Designing a minibinder for a Bacteroidota outer membrane lipoprotein-sorting protein

Target sequence: MKSSIVTFLILLFLTVSSNVQAQSLQEVLDKHFKAIGQESLLQKTSFEIKATVKQMGMEIPMTMKMKRPDKFRMEMEMQGQKMIQAYDGENGWMIMPGMGTEPQSLSGPQLEQAKEQANIDGELYNYEEKGSSAAFAGKVNVEGTPMFSIKLTAKDGSVKNYFIDTEKYFIRKVKVKANIQGQEMEIEQNLSEYKEFDGVMMATNIESKSPMGTANIIFEEIKFGITFDDSDFTKP

Starting binder: KKLTKKEVMKIMPDQAKDYYYEHEDKFDEYAKKNSGGGDDDDDEELVKLLLLLAIFITLIKNFSSIFSQ

The predicted pose of the binder on its target:
């Protein structure tokens, strides 16, 4: 009799603890999505970003185009070198520096990478439908600022830690663990200078720290509602 | 201080190194075309091209963290 009551209370406690963890995750994510205007982003069928990549003493203009449900094209050009990565919803292709304008089809892991890059809504939104899992990893101090920590594990096993500030619910840092040549490495992205674009809050400065050193990506212009032909994304 | 070819090759991602070696003849052709002949150690234009390759591949690998906020 008494052992049955104790067993019931233990099971109830475990159930309540699980629900509290799920509610904490959902509460942080819901506030984050509201703060960044995720609902407004879902209503955008296309957009264009113009940015500057600053790395290794170079300043390289970049244009990115995206069209729902799953098309993208990233283009860089400097000193006569055209560089493109694109995905048309089925096939991926690229133009590499030093190769003129000769496009190359993507296959295998590179094609899968391009498919993942066509994720317009971000990795946290509807992460379960994408085969990912997420967990609330607590409240931590990041360089003196309190942050919510969210661990995202993708279906391929890759792990990202998202750090969301507790005041505005913006993502401020993403840490990515990668295994390169048997060595575990950490890549850090710092997001700042949030600005509003037609109901969407986006970071306009991203500092990327990697084995290549530090890069700064500055978003100069973000436009929504641009009409793109599907041919803009198709291999020429 | 300008980077050398050796220094760029050391820091670039493996995917970029693989691409460089797979197409080494085309990169050599670029170096000849843009070299003044009798140059110093490294062709400055070839090193810039390799830097562009390294930067481009690195952006591709980190794309979702940069652009899919």
């Amino acid at each position: 009799m008494k052992s049955s009551i104790v067993t019931f209370l233990i099971l109830l406690f475990l159930t309540v603890s699980s629900n509290v963890q799920a509610q904490s995750l959902q509460e942080v994510l819901d506030k984050h999505f509201k703060a960044i205007g995720q609902e407004s982003l879902l209503q955008k069928t296309s957009f264009e970003i113009k940015a500057t990549v600053k790395q290794m003493g170079m300043e390289i203009p970049m244009t990115m185009k995206m069209k729902r449900p799953d098309k993208f094209r990233m283009e860089m050009e400097m000193q006569g070198q055209k560089m493109i990565q694109a995905y048309d919803g089925e096939n991926g292709w690229m133009i590499m520096p030093g190769m003129g304008t000769e496009p190359q089809s993507l296959s295998g892991p590179q094609l899968e990478q391009a498919k993942e890059q066509a994720n317009i809504d971000g990795e946290l939104y509807n992460y379960e439908e994408k085969g990912s899992s997420a967990a609330f990893a607590g409240k931590v101090n990041v360089e003196g600022t309190p942050m919510f920590s969210i661990k995202l594990t993708a279906k391929d096993g890759s792990v990202k830690n998202y750090f969301i500030d507790t005041e505005k619910y913006f993502i401020r840092k993403v840490k990515v663990k990668a295994n390169i040549q048997g060595q575990e490495m950490e890549i850090e992205q710092n997001l700042s200078e949030y600005k509003e674009f037609d109901g969407v809050m986006m970071a306009t400065n991203i500092e990327s720290k990697s084995p290549m050193g530090t890069a700064n990506i500055i978003f100069e212009e973000i436009k929504f509602g641009i009409t793109f032909d599907d041919s803009d994304f198709t291999k020429p | 201080k300008k980077l050398t070819k050796k220094e760029v090759m050391k820091i670039m991602p493996d995917q970029a190194k693989d691409y460089y070696y797979e197409h080494e003849d085309k990169f050599d052709e670029y170096a000849k075309k843009n070299s003044g002949g009798g140059d110093d150690d490294d062709d400055e234009e070839l090193v810039k091209l390799l830097l562009l390759l390294a930067i481009f591949i690195t952006l591709i690998k980190n794309f979702s963290s940069i652009f899919s906020q």

All structures and outcomes here come from computation, and no affinity has been measured.

The starting binder is the first parent. Its Ser65, in helix 3, hydrogen-bonds to target Lys160 and touches Gln189. Does substituting Ser65 to Gln gain or lose predicted affinity?

Result: Neither; predicted affinity is conserved, and the parent stays. Gln65 bonds to target Tyr162 and touches Val174 and Gln189, apparently trading one polar contact for an equivalent.

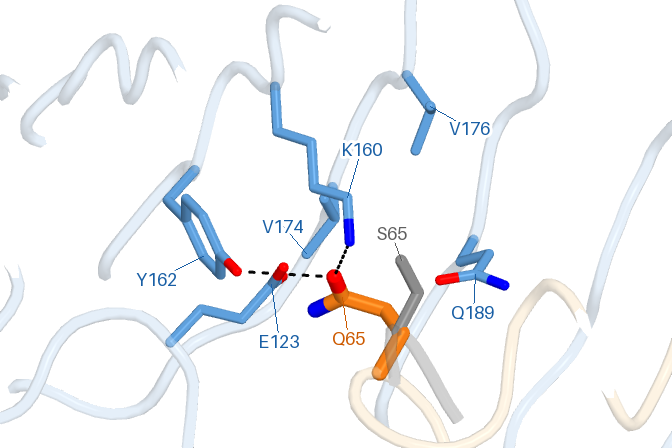
Ser65 to Gln near target Lys160, Tyr162 and Gln189, with the old side chain gray, the new one orange and target residues blue. Here and below, any dashes link polar atoms that lie close in one sampled model; the text counts only contacts that most of the models share.

A candidate makes three helix 3 substitutions: Leu51 to Phe, Phe56 to Leu and Ile66 to Phe. Leu51 touches target Met56 and Met58; Phe56, target Met74, Met83, Ile84 and Met96; Ile66, target Ile206 and Ile217. Tighter or looser predicted binding?

Result: Much looser, and the parent stays. The candidate has no reliable modelled position on the target, so contacts cannot identify the cause.

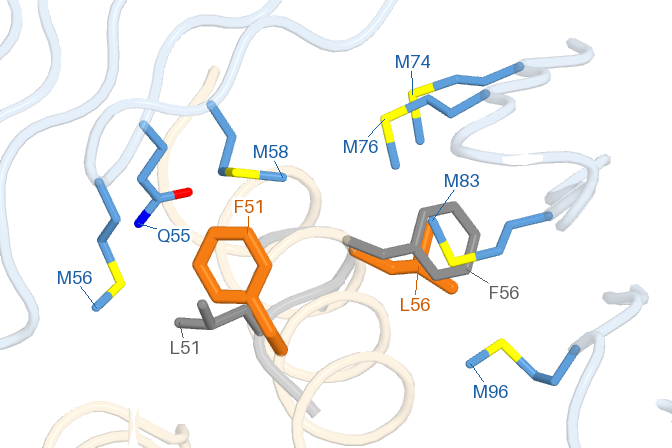
Phe56 to Leu and Leu51 to Phe near target Met56, Met58, Met74 and Met83.

In helix 2, binder Asp14 touches target Gln181. In helix 3, Lys48 grazes target Gln79, and Thr58 grazes target Ser210 and Met212. Are Asp14 to Gln, Lys48 to Phe and Thr58 to Tyr together harmful or helpful?

Result: Helpful in the prediction, and this becomes the parent. Phe48 lies against target Met58, Met78 and Gln79. Tyr58 meets target Ile187, Ser210 and Met212 and hydrogen-bonds to Ser208, while Gln14 makes no lasting contact. Rings pack well against flexible methionines, which may explain the gain, though no substitution is isolated.

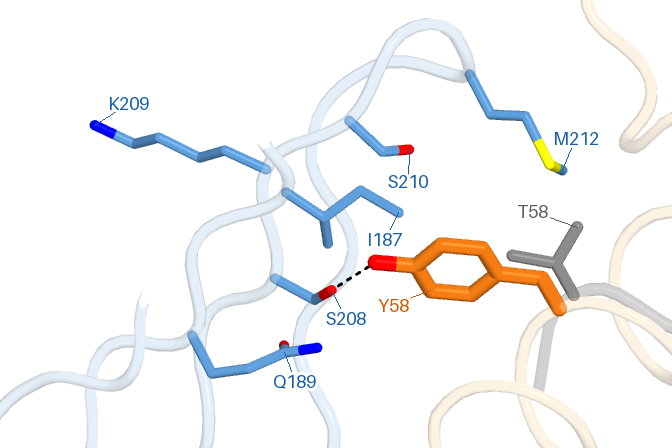
Thr58 to Tyr near target Ile187, Ser208, Ser210 and Met212.

Consider Lys17 to Arg in helix 2, Tyr58 to Phe and Ser65 to Thr in helix 3, and Ser68 to Asn in the tail. Lys17 grazes target Gln181, Tyr58 bonds to target Ser208, Ser65 now bonds to target Gln189, and Ser68 brushes target Asn119. Does predicted affinity rise or fall?

Result: It rises, and all four carry forward into a new parent. Asn68 hydrogen-bonds to the backbone of target Gln117 and Asn119, and binder Asn62 gains a bond to target Gln189. Phe58 packs against target Gln55, Ser208 and Met212, so the hydroxyl seems dispensable. Thr65 touches target Val174 and Gln189; Arg17 stays peripheral. The credit cannot be divided.

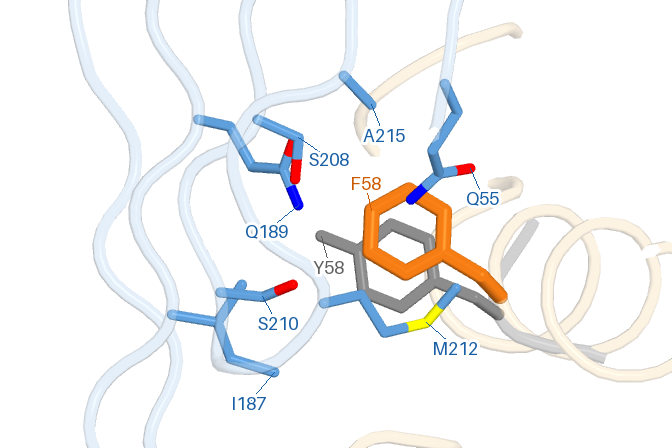
Tyr58 to Phe near target Gln55, Ser208 and Met212.

Helix 3 receives Leu51 to Lys, Ile60 to Met, Phe63 to Tyr and Ser64 to Asn. Leu51 touches target Met56 and Met58; Ile60, target Gln85 and Gln113; Phe63, target Met64, Met66, Phe72, Met74 and Gln117; Ser64, target Glu123. Is binding predicted to tighten or loosen?

Result: Neither, really, and the parent stays. Lys51, Tyr63 and Asn64 keep the old neighbours, Lys51 adds a bond to the backbone of target Met56, and Met60 reaches target Met74. Largely preserved packing probably explains the tie.

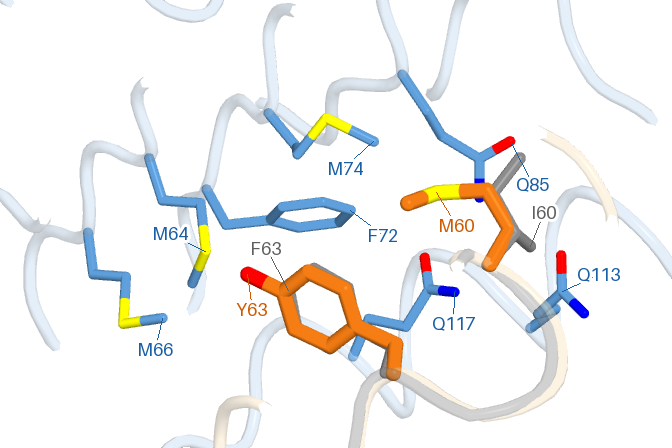
Phe63 to Tyr and Ile60 to Met near target Met64, Phe72, Met74 and Gln85.

Binder Phe27, in helix 2, only brushes target Pro97 and Met99. Is Phe27 to Ile harmful or helpful to the complex?

Result: Helpful in the prediction, making this the parent. Ile27 packs against target Met99. The smaller, branched side chain may fit this loop better than a ring does.

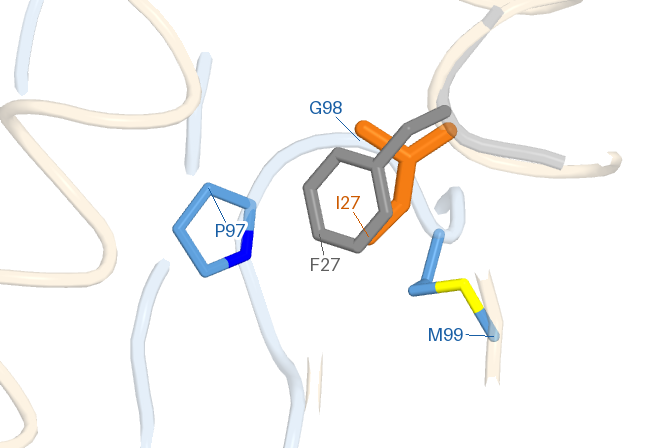
Phe27 to Ile near target Pro97, Gly98 and Met99.

Take Phe48 to Asp, Leu59 to Ala, Phe63 to Asp and Asn68 to Gln. In helix 3, both rings sit among target methionines, and Leu59 touches target Val53, Met74, Met76 and Ile217. Asn68 bonds to the target backbone. Is predicted affinity gained or lost?

Result: Much is lost, and the parent stays. Asp48 and Ala59 hardly reach the target, and Asp63 keeps only target Gln117. Gln68 retains the backbone bonds and adds another. Lost hydrophobic packing, with charges put in its place, is the likely cause.

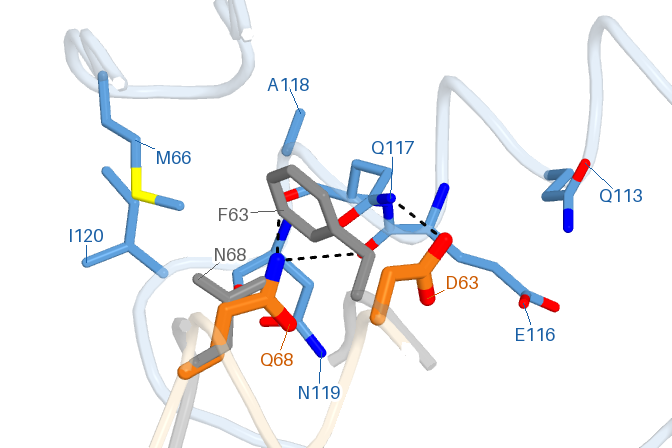
Asn68 to Gln and Phe63 to Asp near target Met66, Gln117 and Asn119.

In helix 3, Leu49 touches target Gln81, Pro97 and Gly98, Leu51 touches target Met56, and Ser64 touches target Glu123. Tighter or looser after Leu49 to Arg, Leu51 to Phe and Ser64 to Lys?

Result: Much looser, by prediction; the parent stays. Lys64 forms a salt bridge with target Glu116, and Phe51 gains contacts. Arg49 bonds to target Gln81 but leaves Pro97 and Gly98, while binder Tyr19 and Tyr30 lose hydrogen bonds. The new contacts may not repay the disturbance around that target loop.

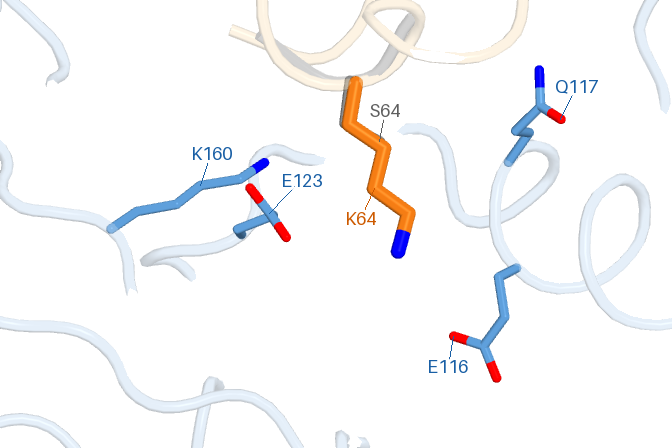
Ser64 to Lys near target Glu116 and Glu123.

Another candidate has Phe58 to Leu and Ser64 to Asn in helix 3, and Asn68 to Ile in the tail. Phe58 touches target Gln55, Ser208 and Met212, Ser64 touches target Glu123, and Asn68 bonds to the target backbone. Harmful or helpful?

Result: Roughly neutral in the prediction; the parent stays. Leu58 keeps only target Met212. Ile68 touches target Met66 and Ile120 without hydrogen bonds, while Asn64 bonds to the backbone of target Gln117. Neither the ring at 58 nor the amide at 68 appears essential, though the changes may offset one another.

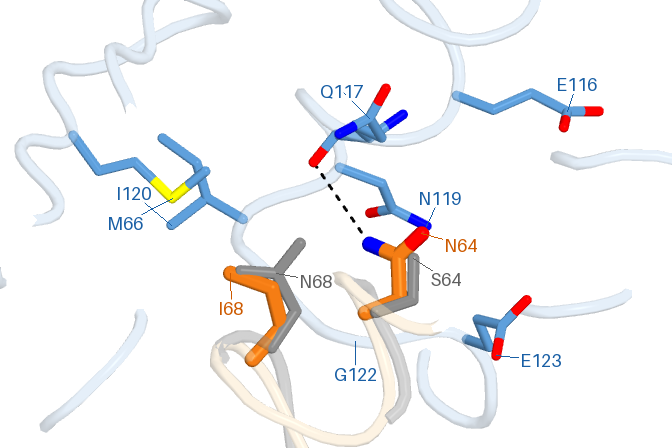
Asn68 to Ile and Ser64 to Asn near target Met66, Gln117, Ile120 and Glu123.

Ile11, in helix 1, touches target Met56 and Met212. In helix 3, Leu49, Leu52 and Leu53 all touch target Pro97, and Leu52 also meets target Met58, Met78, Gln81 and Met83. Do Ile11 to Val, Leu49 to Tyr, Leu52 to Phe and Leu53 to Ile raise or lower predicted affinity?

Result: They lower it greatly, and the parent stays. Phe52 shifts toward target Ile60 and Met76, Tyr49 loses target Gly98, and binder Lys26 and Ile27 lose target Met99. Val11 and Ile53 still make contact. The added bulk may displace helix 2 from the target loop.

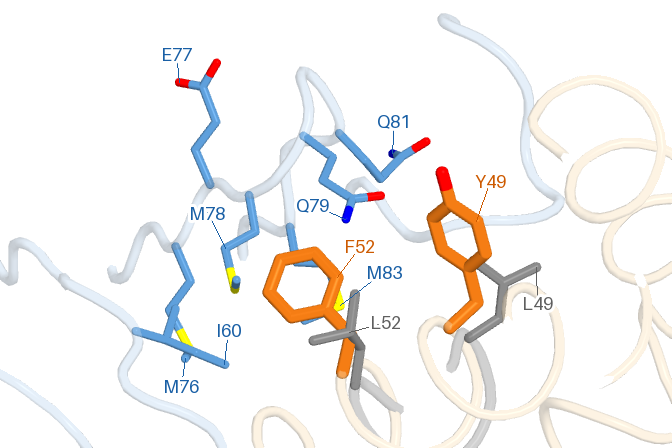
Leu52 to Phe and Leu49 to Tyr near target Met76, Met78, Gln81 and Met83.

In helix 3, Leu52 and Phe56 both touch target Met83 and other methionines, and Ile57 touches target Met96. Tighter or looser predicted binding after Leu52 to Pro, Phe56 to Ile and Ile57 to Val?

Result: Much looser, and the parent stays. No dependable bound arrangement emerges, so any explanation is tentative. Proline tends to break helices, and the other two substitutions shrink packed side chains.

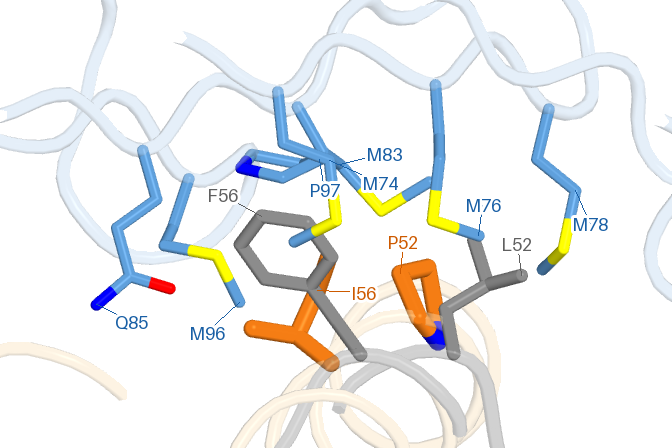
Phe56 to Ile and Leu52 to Pro near target Met74, Met78, Met83 and Met96.

Binder Ser64, in helix 3, rests against target Glu123. Is Ser64 to Val harmful or helpful?

Result: Harmful in the prediction; the parent stays. Val64 leaves target Glu123 and merely grazes Gln117, and binder Phe63 loses target Met64. A branched, nonpolar side chain probably suits this polar spot less well than Ser or Asn.

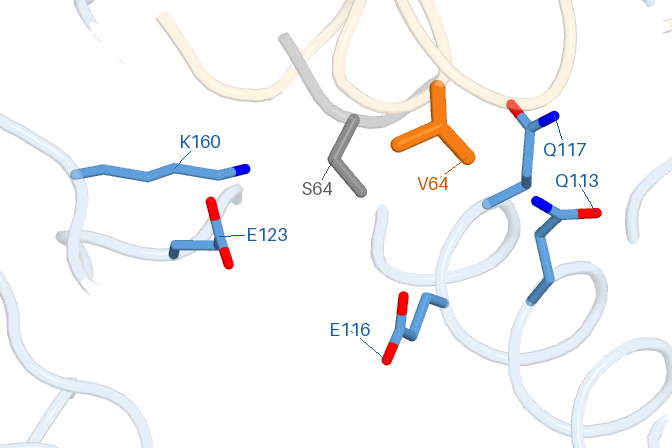
Ser64 to Val near target Gln117 and Glu123.

Consider Leu51 to Trp and Leu52 to Lys in helix 3, with Gln69 to Ser at the C-terminus. Leu51 touches target Met56, and Leu52 lies among target methionines. Gln69 touches target Leu191 and Met202 and bonds to the backbone of Ala203. Gain or loss of predicted affinity?

Result: A large loss; the parent stays. Trp51 adds target Met212. Lys52 bonds to target Gln79 and Gln81 but loses Met58 and Met83, and Ser69 makes only glancing contact. A charge in a greasy site and a weakened tail could both contribute.

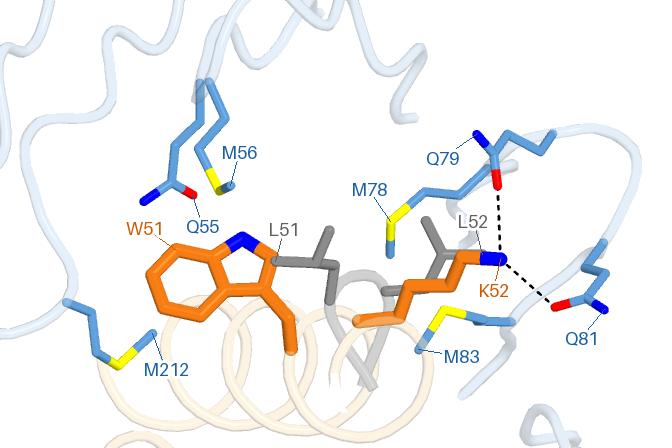
Leu52 to Lys and Leu51 to Trp near target Met56, Met78, Gln79 and Gln81.

Binder Lys10, in helix 1, has no lasting target contact. Tighter or looser after Lys10 to Asp?

Result: Neither, by prediction, and the parent stays. Asp10 only brushes target Gln181, probably too peripheral for the charge reversal to matter.

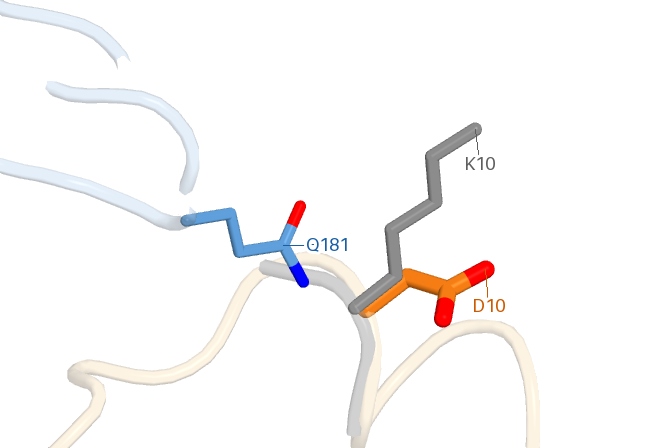
Lys10 to Asp near target Gln181.

In helix 3, Lys61 grazes target Gln113, Asn62 bonds to target Gln189, and Phe63 nestles against target Phe72 and three methionines. Are Lys61 to Gly, Asn62 to Ile and Phe63 to Ala harmful or helpful?

Result: Harmful in the prediction; the parent stays. Ala63 keeps only target Gln117, Ile62 trades the hydrogen bond for contact with target Ile187, and Gly61 remains peripheral. The vacated aromatic site is a likely cause, though glycine may also weaken the helix.

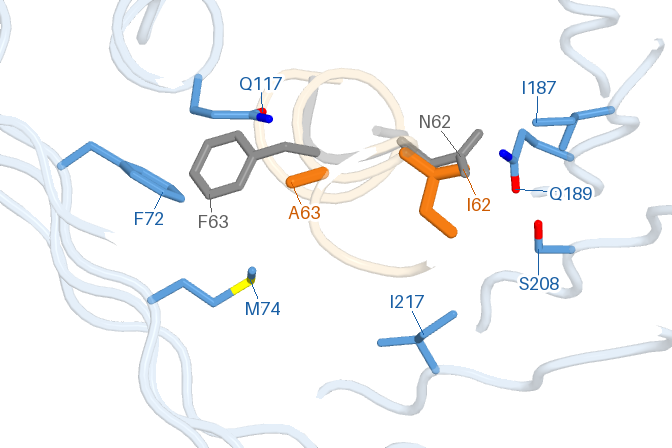
Phe63 to Ala and Asn62 to Ile near target Phe72, Met74, Ile187 and Gln189.

Return to Ser64 in helix 3, beside target Glu123. Does Ser64 to Asn alone gain or lose predicted affinity?

Result: Predicted affinity is conserved, and the parent stays. Asn64 keeps target Glu123 and bonds to Glu116. The extra bond may only replace one made with water.

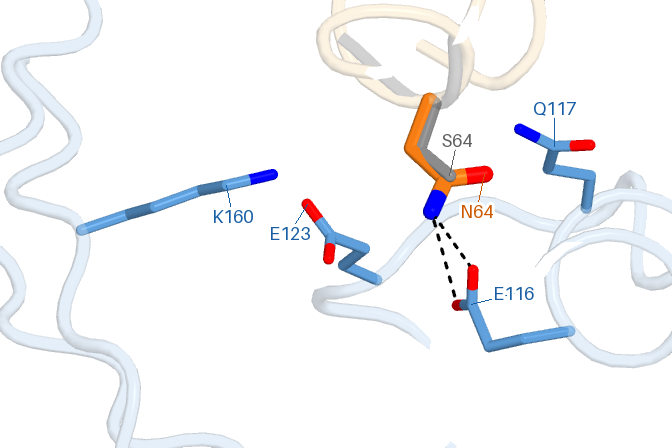
Ser64 to Asn near target Glu116 and Glu123.

Helix 3 receives Leu52 to Ala, Ala54 to Val and Phe58 to His. Leu52 spans target Met58, Met78, Gln81, Met83 and Pro97, while Ala54 and Phe58 both touch target Met212. Is predicted binding tighter or looser?

Result: Much looser; the parent stays. Ala52 loses target Met58 and Gln81. Val54 moves to target Met56 and His58 bonds to target Ser208, both leaving Met212. Thinner hydrophobic packing at both sites probably costs more than the bond returns.

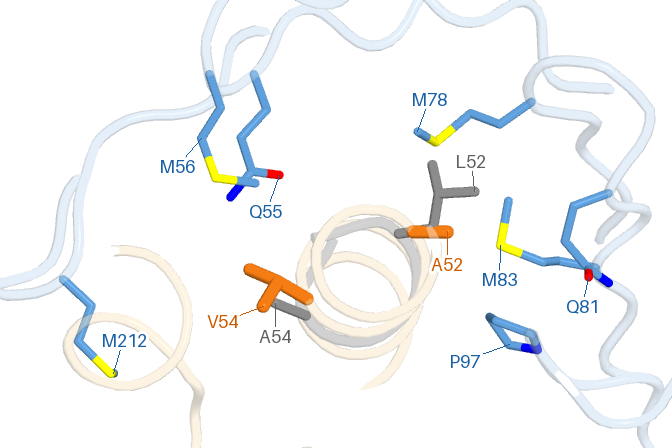
Leu52 to Ala and Ala54 to Val near target Met56, Met78, Met83 and Met212.

Tyr30, in helix 2, bonds to target Gln81 and touches Gly98. Thr65, in helix 3, touches target Val174 and Gln189, and the tail's Asn68 bonds to the backbone of target Gln117 and Asn119. Are Tyr30 to Leu, Thr65 to Gln and Asn68 to Ser harmful or helpful?

Result: Very harmful in the prediction; the parent stays. Leu30 keeps only target Gly98, Gln65 touches target Lys160, Val176 and Gln189, and Ser68 bonds only to target Asn119. Positions 65 and 68 tolerate change in other candidates, so suspicion falls on losing Tyr30, though it is never substituted alone.

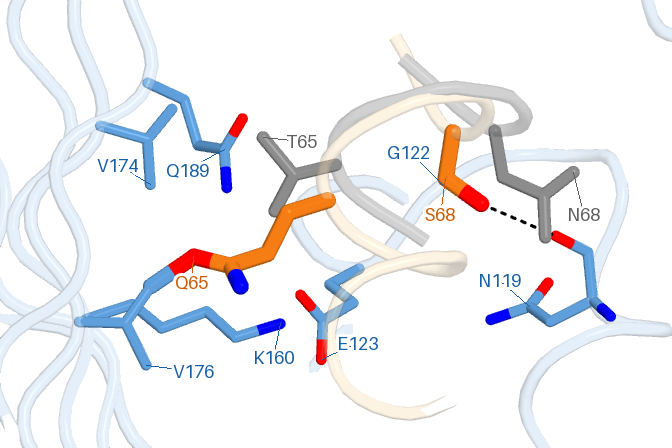
Thr65 to Gln and Asn68 to Ser near target Asn119, Lys160, Val176 and Gln189.

The best design is the parent established by Phe27 to Ile. It also carries Gln14, Arg17, Phe48, Phe58, Thr65 and Asn68, has a confidently modelled interface, and is predicted to bind far better than the start.

Final binder: KKLTKKEVMKIMPQQARDYYYEHEDKIDEYAKKNSGGGDDDDDEELVFLLLLLAIFIFLIKNFSTIFNQ

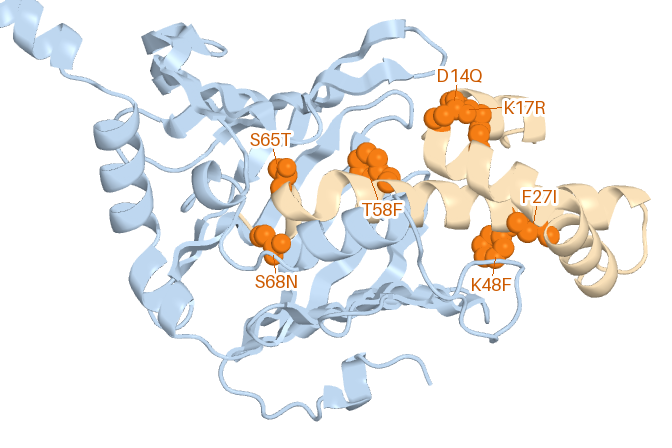
The whole final complex, with the target pale blue, the binder pale orange and side chains that differ from the start as orange spheres.

The predictions favor a hydrophobic helix 3 laid against the target's methionine-rich strands. Binder Phe48, Leu52, Ile55, Phe56, Leu59, Ile66 and Phe67 carry that packing, along with Phe or Tyr at 63 and a sizeable hydrophobic residue at 58. Binder Leu49, Ile27 and Tyr30 hold the target loop from Pro97 to Met99. Polar contacts complete the interface: binder Asn62 with target Gln189, Ser or Asn at 64 beside target Glu123, and binder Asn68 and Gln69 with the target backbone.

The predictions disfavor Val at 64 and candidates that shrink or charge the hydrophobic core, replace Leu49 or Leu52, or remove Tyr30, although these latter lessons come from combined substitutions. An added hydrogen bond or salt bridge is not by itself a sign of better predicted binding.